The target is 5-carboxymethyl-2-hydroxymuconate isomerase from an Armatimonadota bacterium, possibly just one domain of it. The site on its surface combines helical residues with neighbouring loops.

Target sequence: MPHVVLEVTDNLPEAAEVGPLLAELAKAIGGIESVDPKAVKVYANVRQHWAMGQGASPGFCHLTICVLSGRPLELRRQMADRLYSVLRSHFSRSLASGLASSTLEVREMDAQTYRKG

The starting design is a helical minibinder of 63 residues: NTPEELEAEEQELKKMLQKLFFLDHQMKKESPGADTPEMRLVAAMIARLEARLEEVEAEKAAQ

This is the structural model for those sequences.
Amino acid sequence: MPHVVLEVTDNLPEAAEVGPLLAELAKAIGGIESVDPKAVKVYANVRQHWAMGQGASPGFCHLTICVLSGRPLELRRQMADRLYSVLRSHFSRSLASGLASSTLEVREMDAQTYRKG
Amino acid sequence: NTPEELEAEEQELKKMLQKLFFLDHQMKKESPGADTPEMRLVAAMIARLEARLEEVEAEKAAQ
Repeated sequence: MPHVVLEVTDNLPEAAEVGPLLAELAKAIGGIESVDPKAVKVYANVRQHWAMGQGASPGFCHLTICVLSGRPLELRRQMADRLYSVLRSHFSRSLASGLASSTLEVREMDAQTYRKG
Repeated sequence: NTPEELEAEEQELKKMLQKLFFLDHQMKKESPGADTPEMRLVAAMIARLEARLEEVEAEKAAQ
């Protein structure tokens, strides 16, 4: 069911304590219609090696929300908006200073190839 | 202050903060868990600049 993956560069002050963010993301996605809270998984990659394009911020934070296909677009937008708000609140110092940029994407997984146990 | 002056100050504050965050990050990597006078000075400078950036952004919003 939902897999929520945080990618963040370790140069951000907020990256030192991702645990509270992961818990808040799990609560947020678990509260959305049709999501079974017991199926939610949220995890982070704190990157020690990265490169940014010319003119970009020195770091980034990115969320990927992976859900099974079949949910209407409006529900997927709600997921994006809700979790993006959480992401931006957590990284507010990095965002305000221009140290980081933030992005988020909802991806649909093919139910015919998804396996769970 | 004019909108142009506020924008210029905001960009300068962001540049300074980015450099200080880089320095802070490097210091913490080199001495994990340390709390040196230099680390405290950098943290204080960051806090002061963050406070000023908030003031500048609030003034911009009021225009």

On the binder's first helix, K14 and L17 rest against target S97, while Q18 lies along G98 and L99 and hydrogen-bonds to the backbone of S97 and G98. Binder F21 sits among target P13, R93, S97 and L99, and binder H25 meets D10 and N11, hydrogen-bonding to both the side chain and backbone of D10. From the second helix, E50 forms a salt bridge with target R93, and L53 leans on target A96. All structures and binding outcomes here are computed predictions, not measurements.

What happens when the binder takes F22Q, H25F and R48M together? The mutant is predicted to bind worse than the start. Phenylalanine at 25 still touches target D10, but its ring has no nitrogen for hydrogen bonding, and both bonds disappear along with the N11 contact. That is the likeliest cause, since positions 22 and 48 make no stable contact before or after.

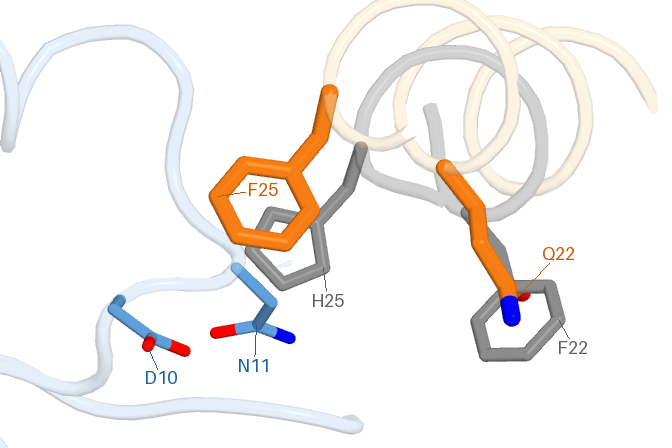
H25F and F22Q near target D10 and N11, with old side chains gray, new ones orange and target residues blue. These views use one predicted model apiece and draw its polar contacts as dashes; the text follows the consensus of the predictions, so the two can differ.

How does the starting design respond to K14H, I46M and E50D? The modelled interface deteriorates sharply, and the binder can no longer be placed reliably. Originally K14 touches target S97, I46 grazes R93, and E50 pairs with that arginine. Aspartate keeps the charge but is one carbon shorter, so it may not reach, though the other changes could matter as much.

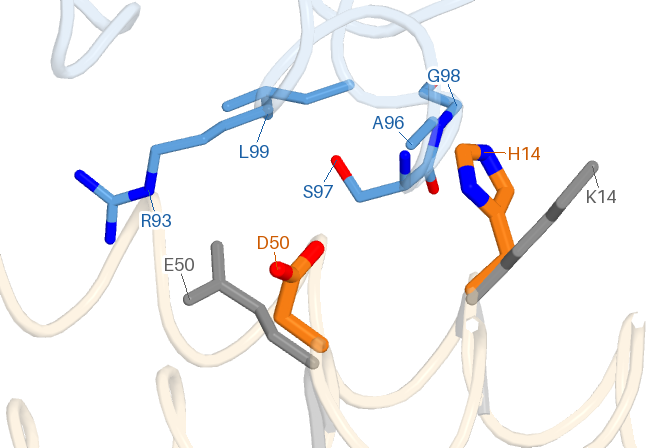
K14H and E50D, overlaid on the earlier pose, with target R93 and A96 through L99.

What about P3A in the first helix and E57V in the second? This mutant is predicted to bind better and becomes the running best, carrying both changes forward. The contacts do not explain why: position 3 has no lasting partner, valine gives up the faint touch of E57 on target A96, and binder H25 loses its bond to the D10 side chain. Alanine generally suits a helix better than proline, which might contribute.

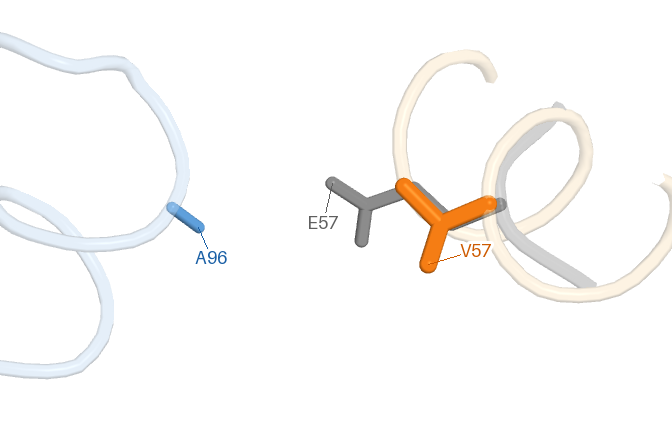
E57V beside target A96.

Do N1P, E30A and S31A make a difference? Predicted binding stays about the same, and the changes are not kept. Positions 1 and 31 lie in binder loops and 30 in the first helix, and none engages the target in either form. The bond from H25 to the side chain of target D10 returns without any clear benefit.

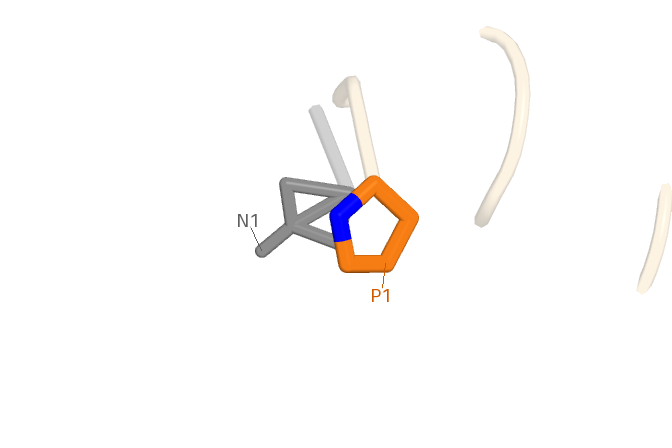
N1P, with no target residue near enough to draw.

Where do K14Q, L17Q and F21W, all on the first helix, take the design? The modelled interaction gets much weaker, with no dependable bound arrangement. K14 and L17 normally lie against target S97, next to the patch that F21 covers. Glutamine at 17 makes this face more polar and tryptophan needs more room than phenylalanine, so either could spoil the fit.

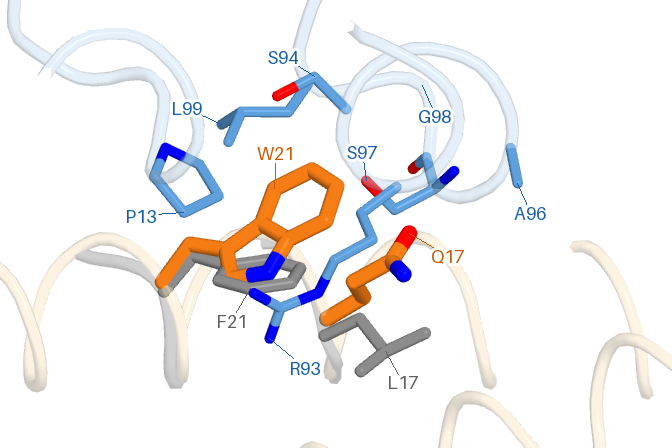
F21W and L17Q on the earlier pose, with target residues including P13, R93, S97 and L99.

What follows from pairing K14Y with E50Q? The mutant is predicted to bind far worse, and its position on the target is uncertain. Glutamine has roughly the shape of glutamate but lacks the charge for a salt bridge with target R93. Tyrosine also replaces a flexible chain beside S97 with a rigid ring, so charge alone cannot be blamed.

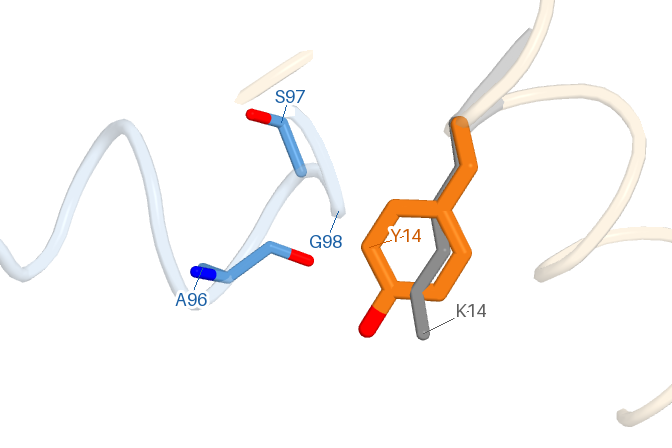
K14Y, superimposed on the earlier pose, beside target A96, S97 and G98.

How do two leucines, K14L and H25L, fare? The modelled interface deteriorates greatly, leaving no trustworthy complex. In the running best, K14 meets target S97, while H25 touches D10 and N11 and bonds to the D10 backbone. A leucine side chain cannot make that bond, so it may share the shortcoming of phenylalanine against this polar loop.

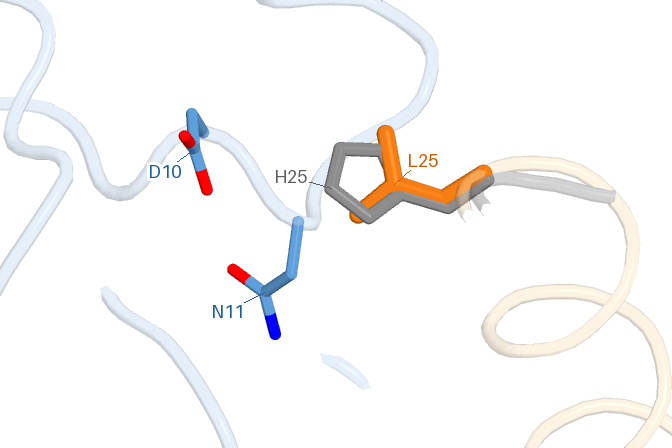
H25L on the earlier pose, next to target D10 and N11.

What is the effect of F22G, D24Q and E30A along the first helix? The modelled interface improves, and all three join the running best. Q24 lightly brushes target P13, where the shorter aspartate has no regular contact, while positions 22 and 30 stay out of the interface. Elsewhere, binder Q18 gains a contact with target P58, and H25 recovers its bond to the D10 side chain. The helix may settle a little differently, but no single change can take the credit.

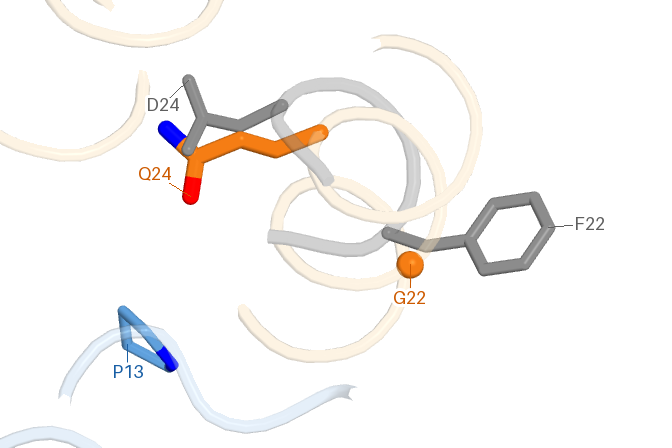
D24Q and F22G with target P13.

How does this running best take K14H and H25D? It is predicted to bind much worse, and no clear binding arrangement emerges. Aspartate replaces a hydrogen-bond partner of target D10 with a like charge, so repulsion is a reasonable guess. Exchanging the lysine beside target S97 for histidine may add to the cost.

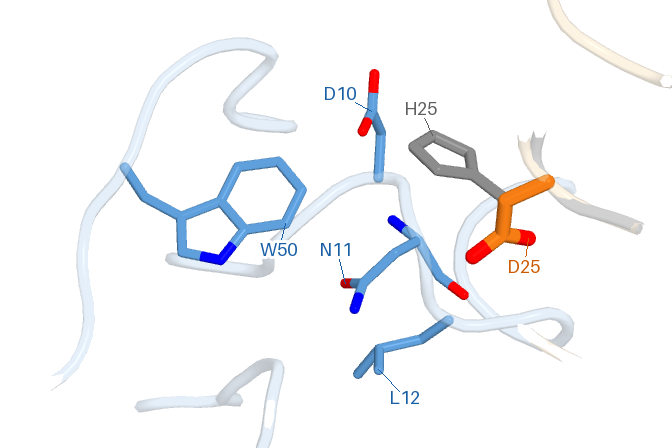
H25D, overlaid on the earlier pose, with target D10, N11, L12 and W50.

And if the changes are K14I, F21M and L53E? The modelled interaction becomes far weaker, with the binder's placement unresolved. Beforehand, K14 touches target S97, F21 nestles against P13, R93 and L99, and L53 skims A96 and S97. Methionine lacks the flat ring, isoleucine branches close to the backbone, and glutamate brings charge beside small neutral residues. Any of these could disturb the packing.

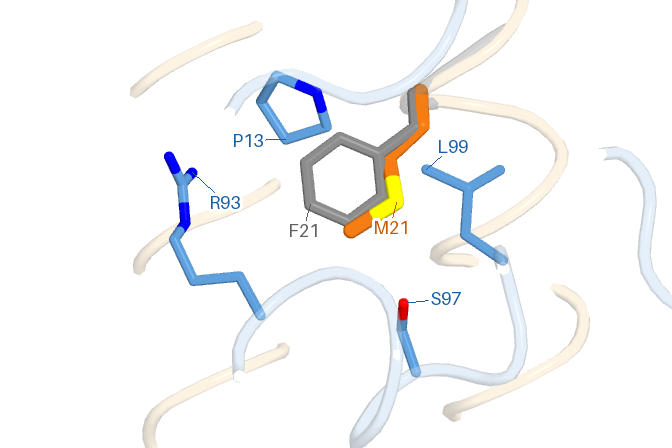
F21M on the earlier pose, among target P13, R93, S97 and L99.

What do two tryptophans, K14W and E50W, do? Predicted binding is far worse, and the new contacts cannot be read reliably. Tryptophan at binder position 50 cannot reproduce the salt bridge to target R93, and at 14 its double ring may be too bulky for the place lysine occupies beside S97.

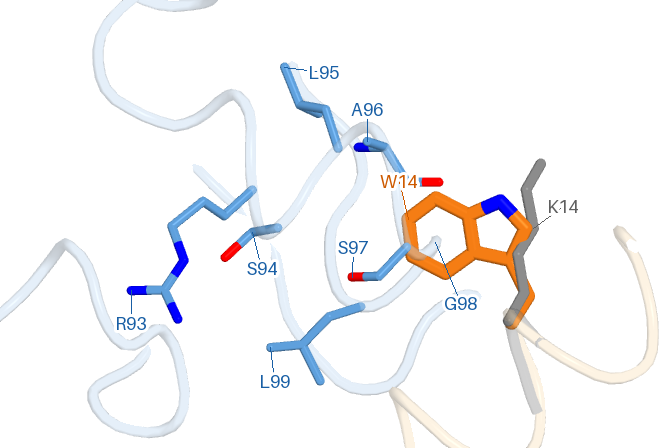
K14W, superimposed on the earlier pose, with target R93 through L99.

Which way does the design move with L17H and I46L? The modelled interface deteriorates severely, and the binder finds no convincing position. L17 ordinarily lies against target S97, whereas I46 only grazes R93. A polar ring in place of leucine looks more disruptive than an exchange between two similar hydrophobic residues, but neither change is tested alone.

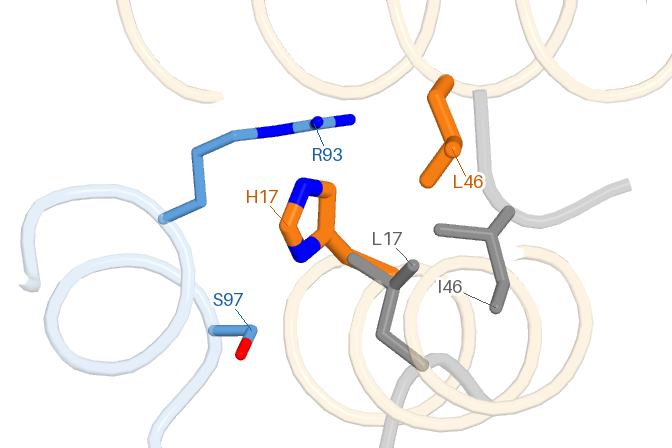
L17H and I46L with target R93 and S97.

What comes of K14R and F21Y, each within its own chemical family? The mutant is predicted to bind much worse, with no settled place on the target. Tyrosine adds a hydroxyl to the ring that sits against target P13, R93 and L99, where it may lack room or a bonding partner. Arginine keeps the positive charge near S97 but has a broader tip.

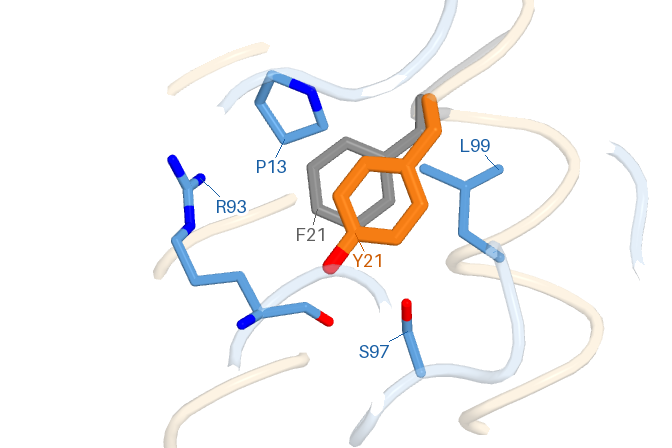
F21Y on the earlier pose, with target P13, R93, S97 and L99.

How about two methionines, K19M in the first helix and R48M in the second? The modelled interaction gets stronger, and both pass into the running best. Neither position holds a contact with the target before or after, so contacts offer no explanation. Removing two positive charges might act indirectly. R48M also appears in the first mutant, a reminder that a poor combination does not rule out each of its members.

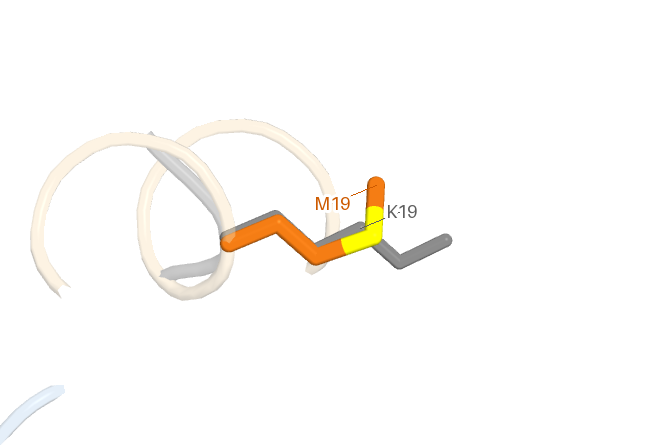
K19M, with no target residue within drawing range.

What if the binder now takes F21W and H25N? It is predicted to bind far worse, and the complex is too uncertain to interpret. At this stage F21 rests on target P13 and L99, while H25 bonds to the D10 side chain and touches N11. Asparagine can donate a hydrogen bond but has less reach, and tryptophan may again be too large.

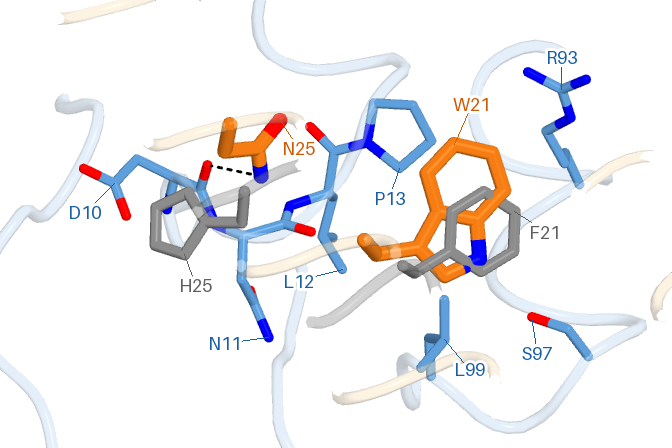
F21W and H25N with target residues including D10, N11, P13 and L99.

How does K14L combine with F21D? The modelled interaction weakens greatly, and no reliable placement remains. Aspartate puts a small, charged group where a ring covers the nonpolar side chains of target P13 and L99, probably a poor trade because burying a charge is costly. Any effect of leucine beside target S97 cannot be separated out.

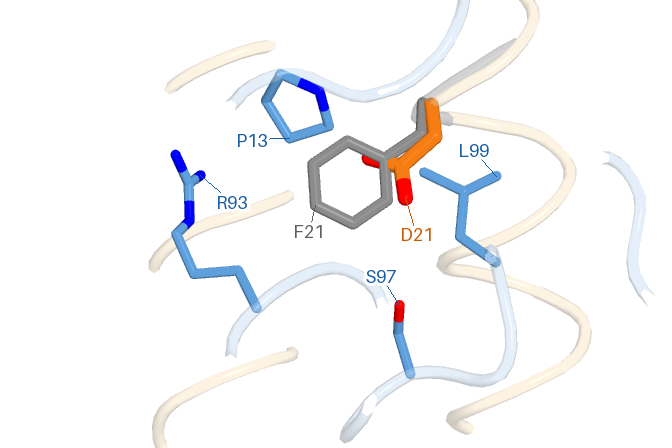
F21D, overlaid on the earlier pose, among target P13, R93, S97 and L99.

What results from K14R, F21M and Q24H? The modelled interface deteriorates steeply, although this time its contacts can be read. R14 stays against target S97 and adds a hydrogen bond to the A96 backbone, and M21 still reaches P13 and L99. However, H24 loses the light touch on P13, and binder Q18 parts from target P58. Methionine may cover the same neighbours less well than a ring, and the extra hydrogen bond does not rescue the combination.

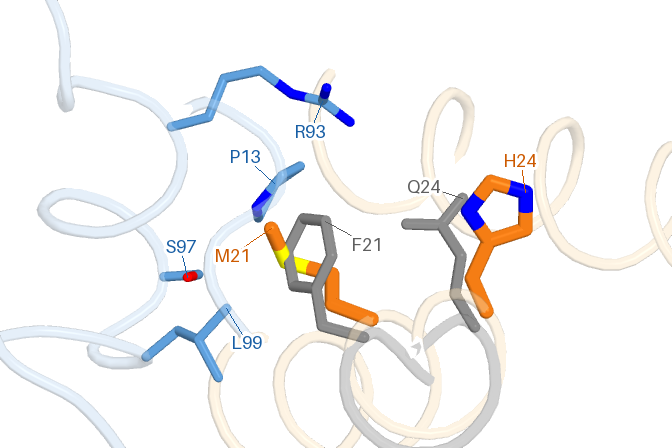
F21M and Q24H with target P13, R93, S97 and L99.

Where do K14M, M16A and F21L leave the design? The mutant is predicted to bind much worse and has no well-defined position. M16 has no regular partner in the running best, so suspicion falls on position 14, beside target S97, and position 21, against P13 and L99. Leucine is hydrophobic too, but may not match the shape of phenylalanine.

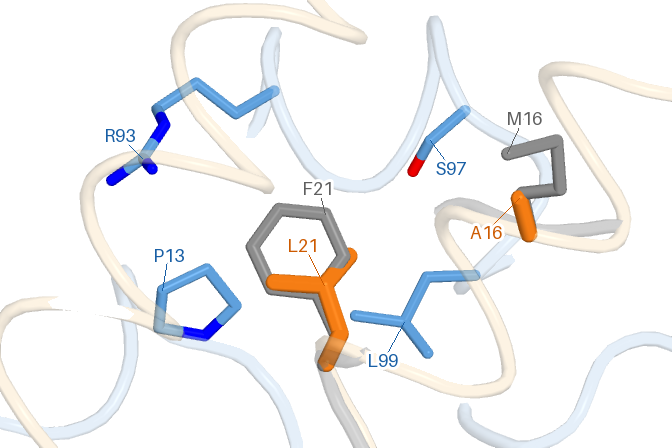
F21L and M16A on the earlier pose, with target P13, R93, S97 and L99.

The best design overall carries P3A, K19M, F22G, D24Q, E30A, R48M and E57V. It is predicted to bind far better than the start, and its interface is modelled with confidence.

Final sequence: NTAEELEAEEQELKKMLQMLFGLQHQMKKASPGADTPEMRLVAAMIAMLEARLEEVVAEKAAQ

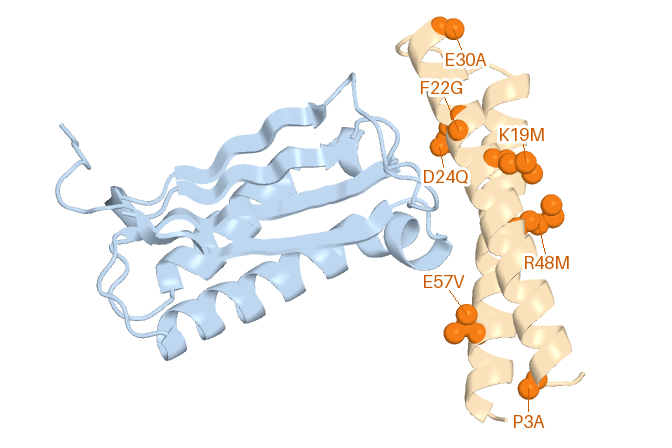
The whole final complex, with the target pale blue, the binder pale orange and side chains that differ from the start as orange spheres.

Against this target, the predictions favor keeping the binder's central contact residues. K14 and L17 supply slender or nonpolar side chains against target S97, and Q18, never varied here, offers an amide to the backbone of S97 and G98 while touching P58 and L99. Position 21 appears best served by a plain phenyl ring over target P13 and L99, position 25 by a histidine that can hydrogen-bond to D10, and position 50 by a glutamate with the charge and reach for R93.

The predictions disfavor combinations that put rings at binder position 14, polar residues at 17, a different size or polarity at 21, nonpolar or acidic residues at 25, or shorter or neutral ones at 50. Even those with conservative replacements fare poorly, though each preference is an inference because the changes always come in groups. The predicted gains come from the rim of the interface and beyond it, with the central residues left in place.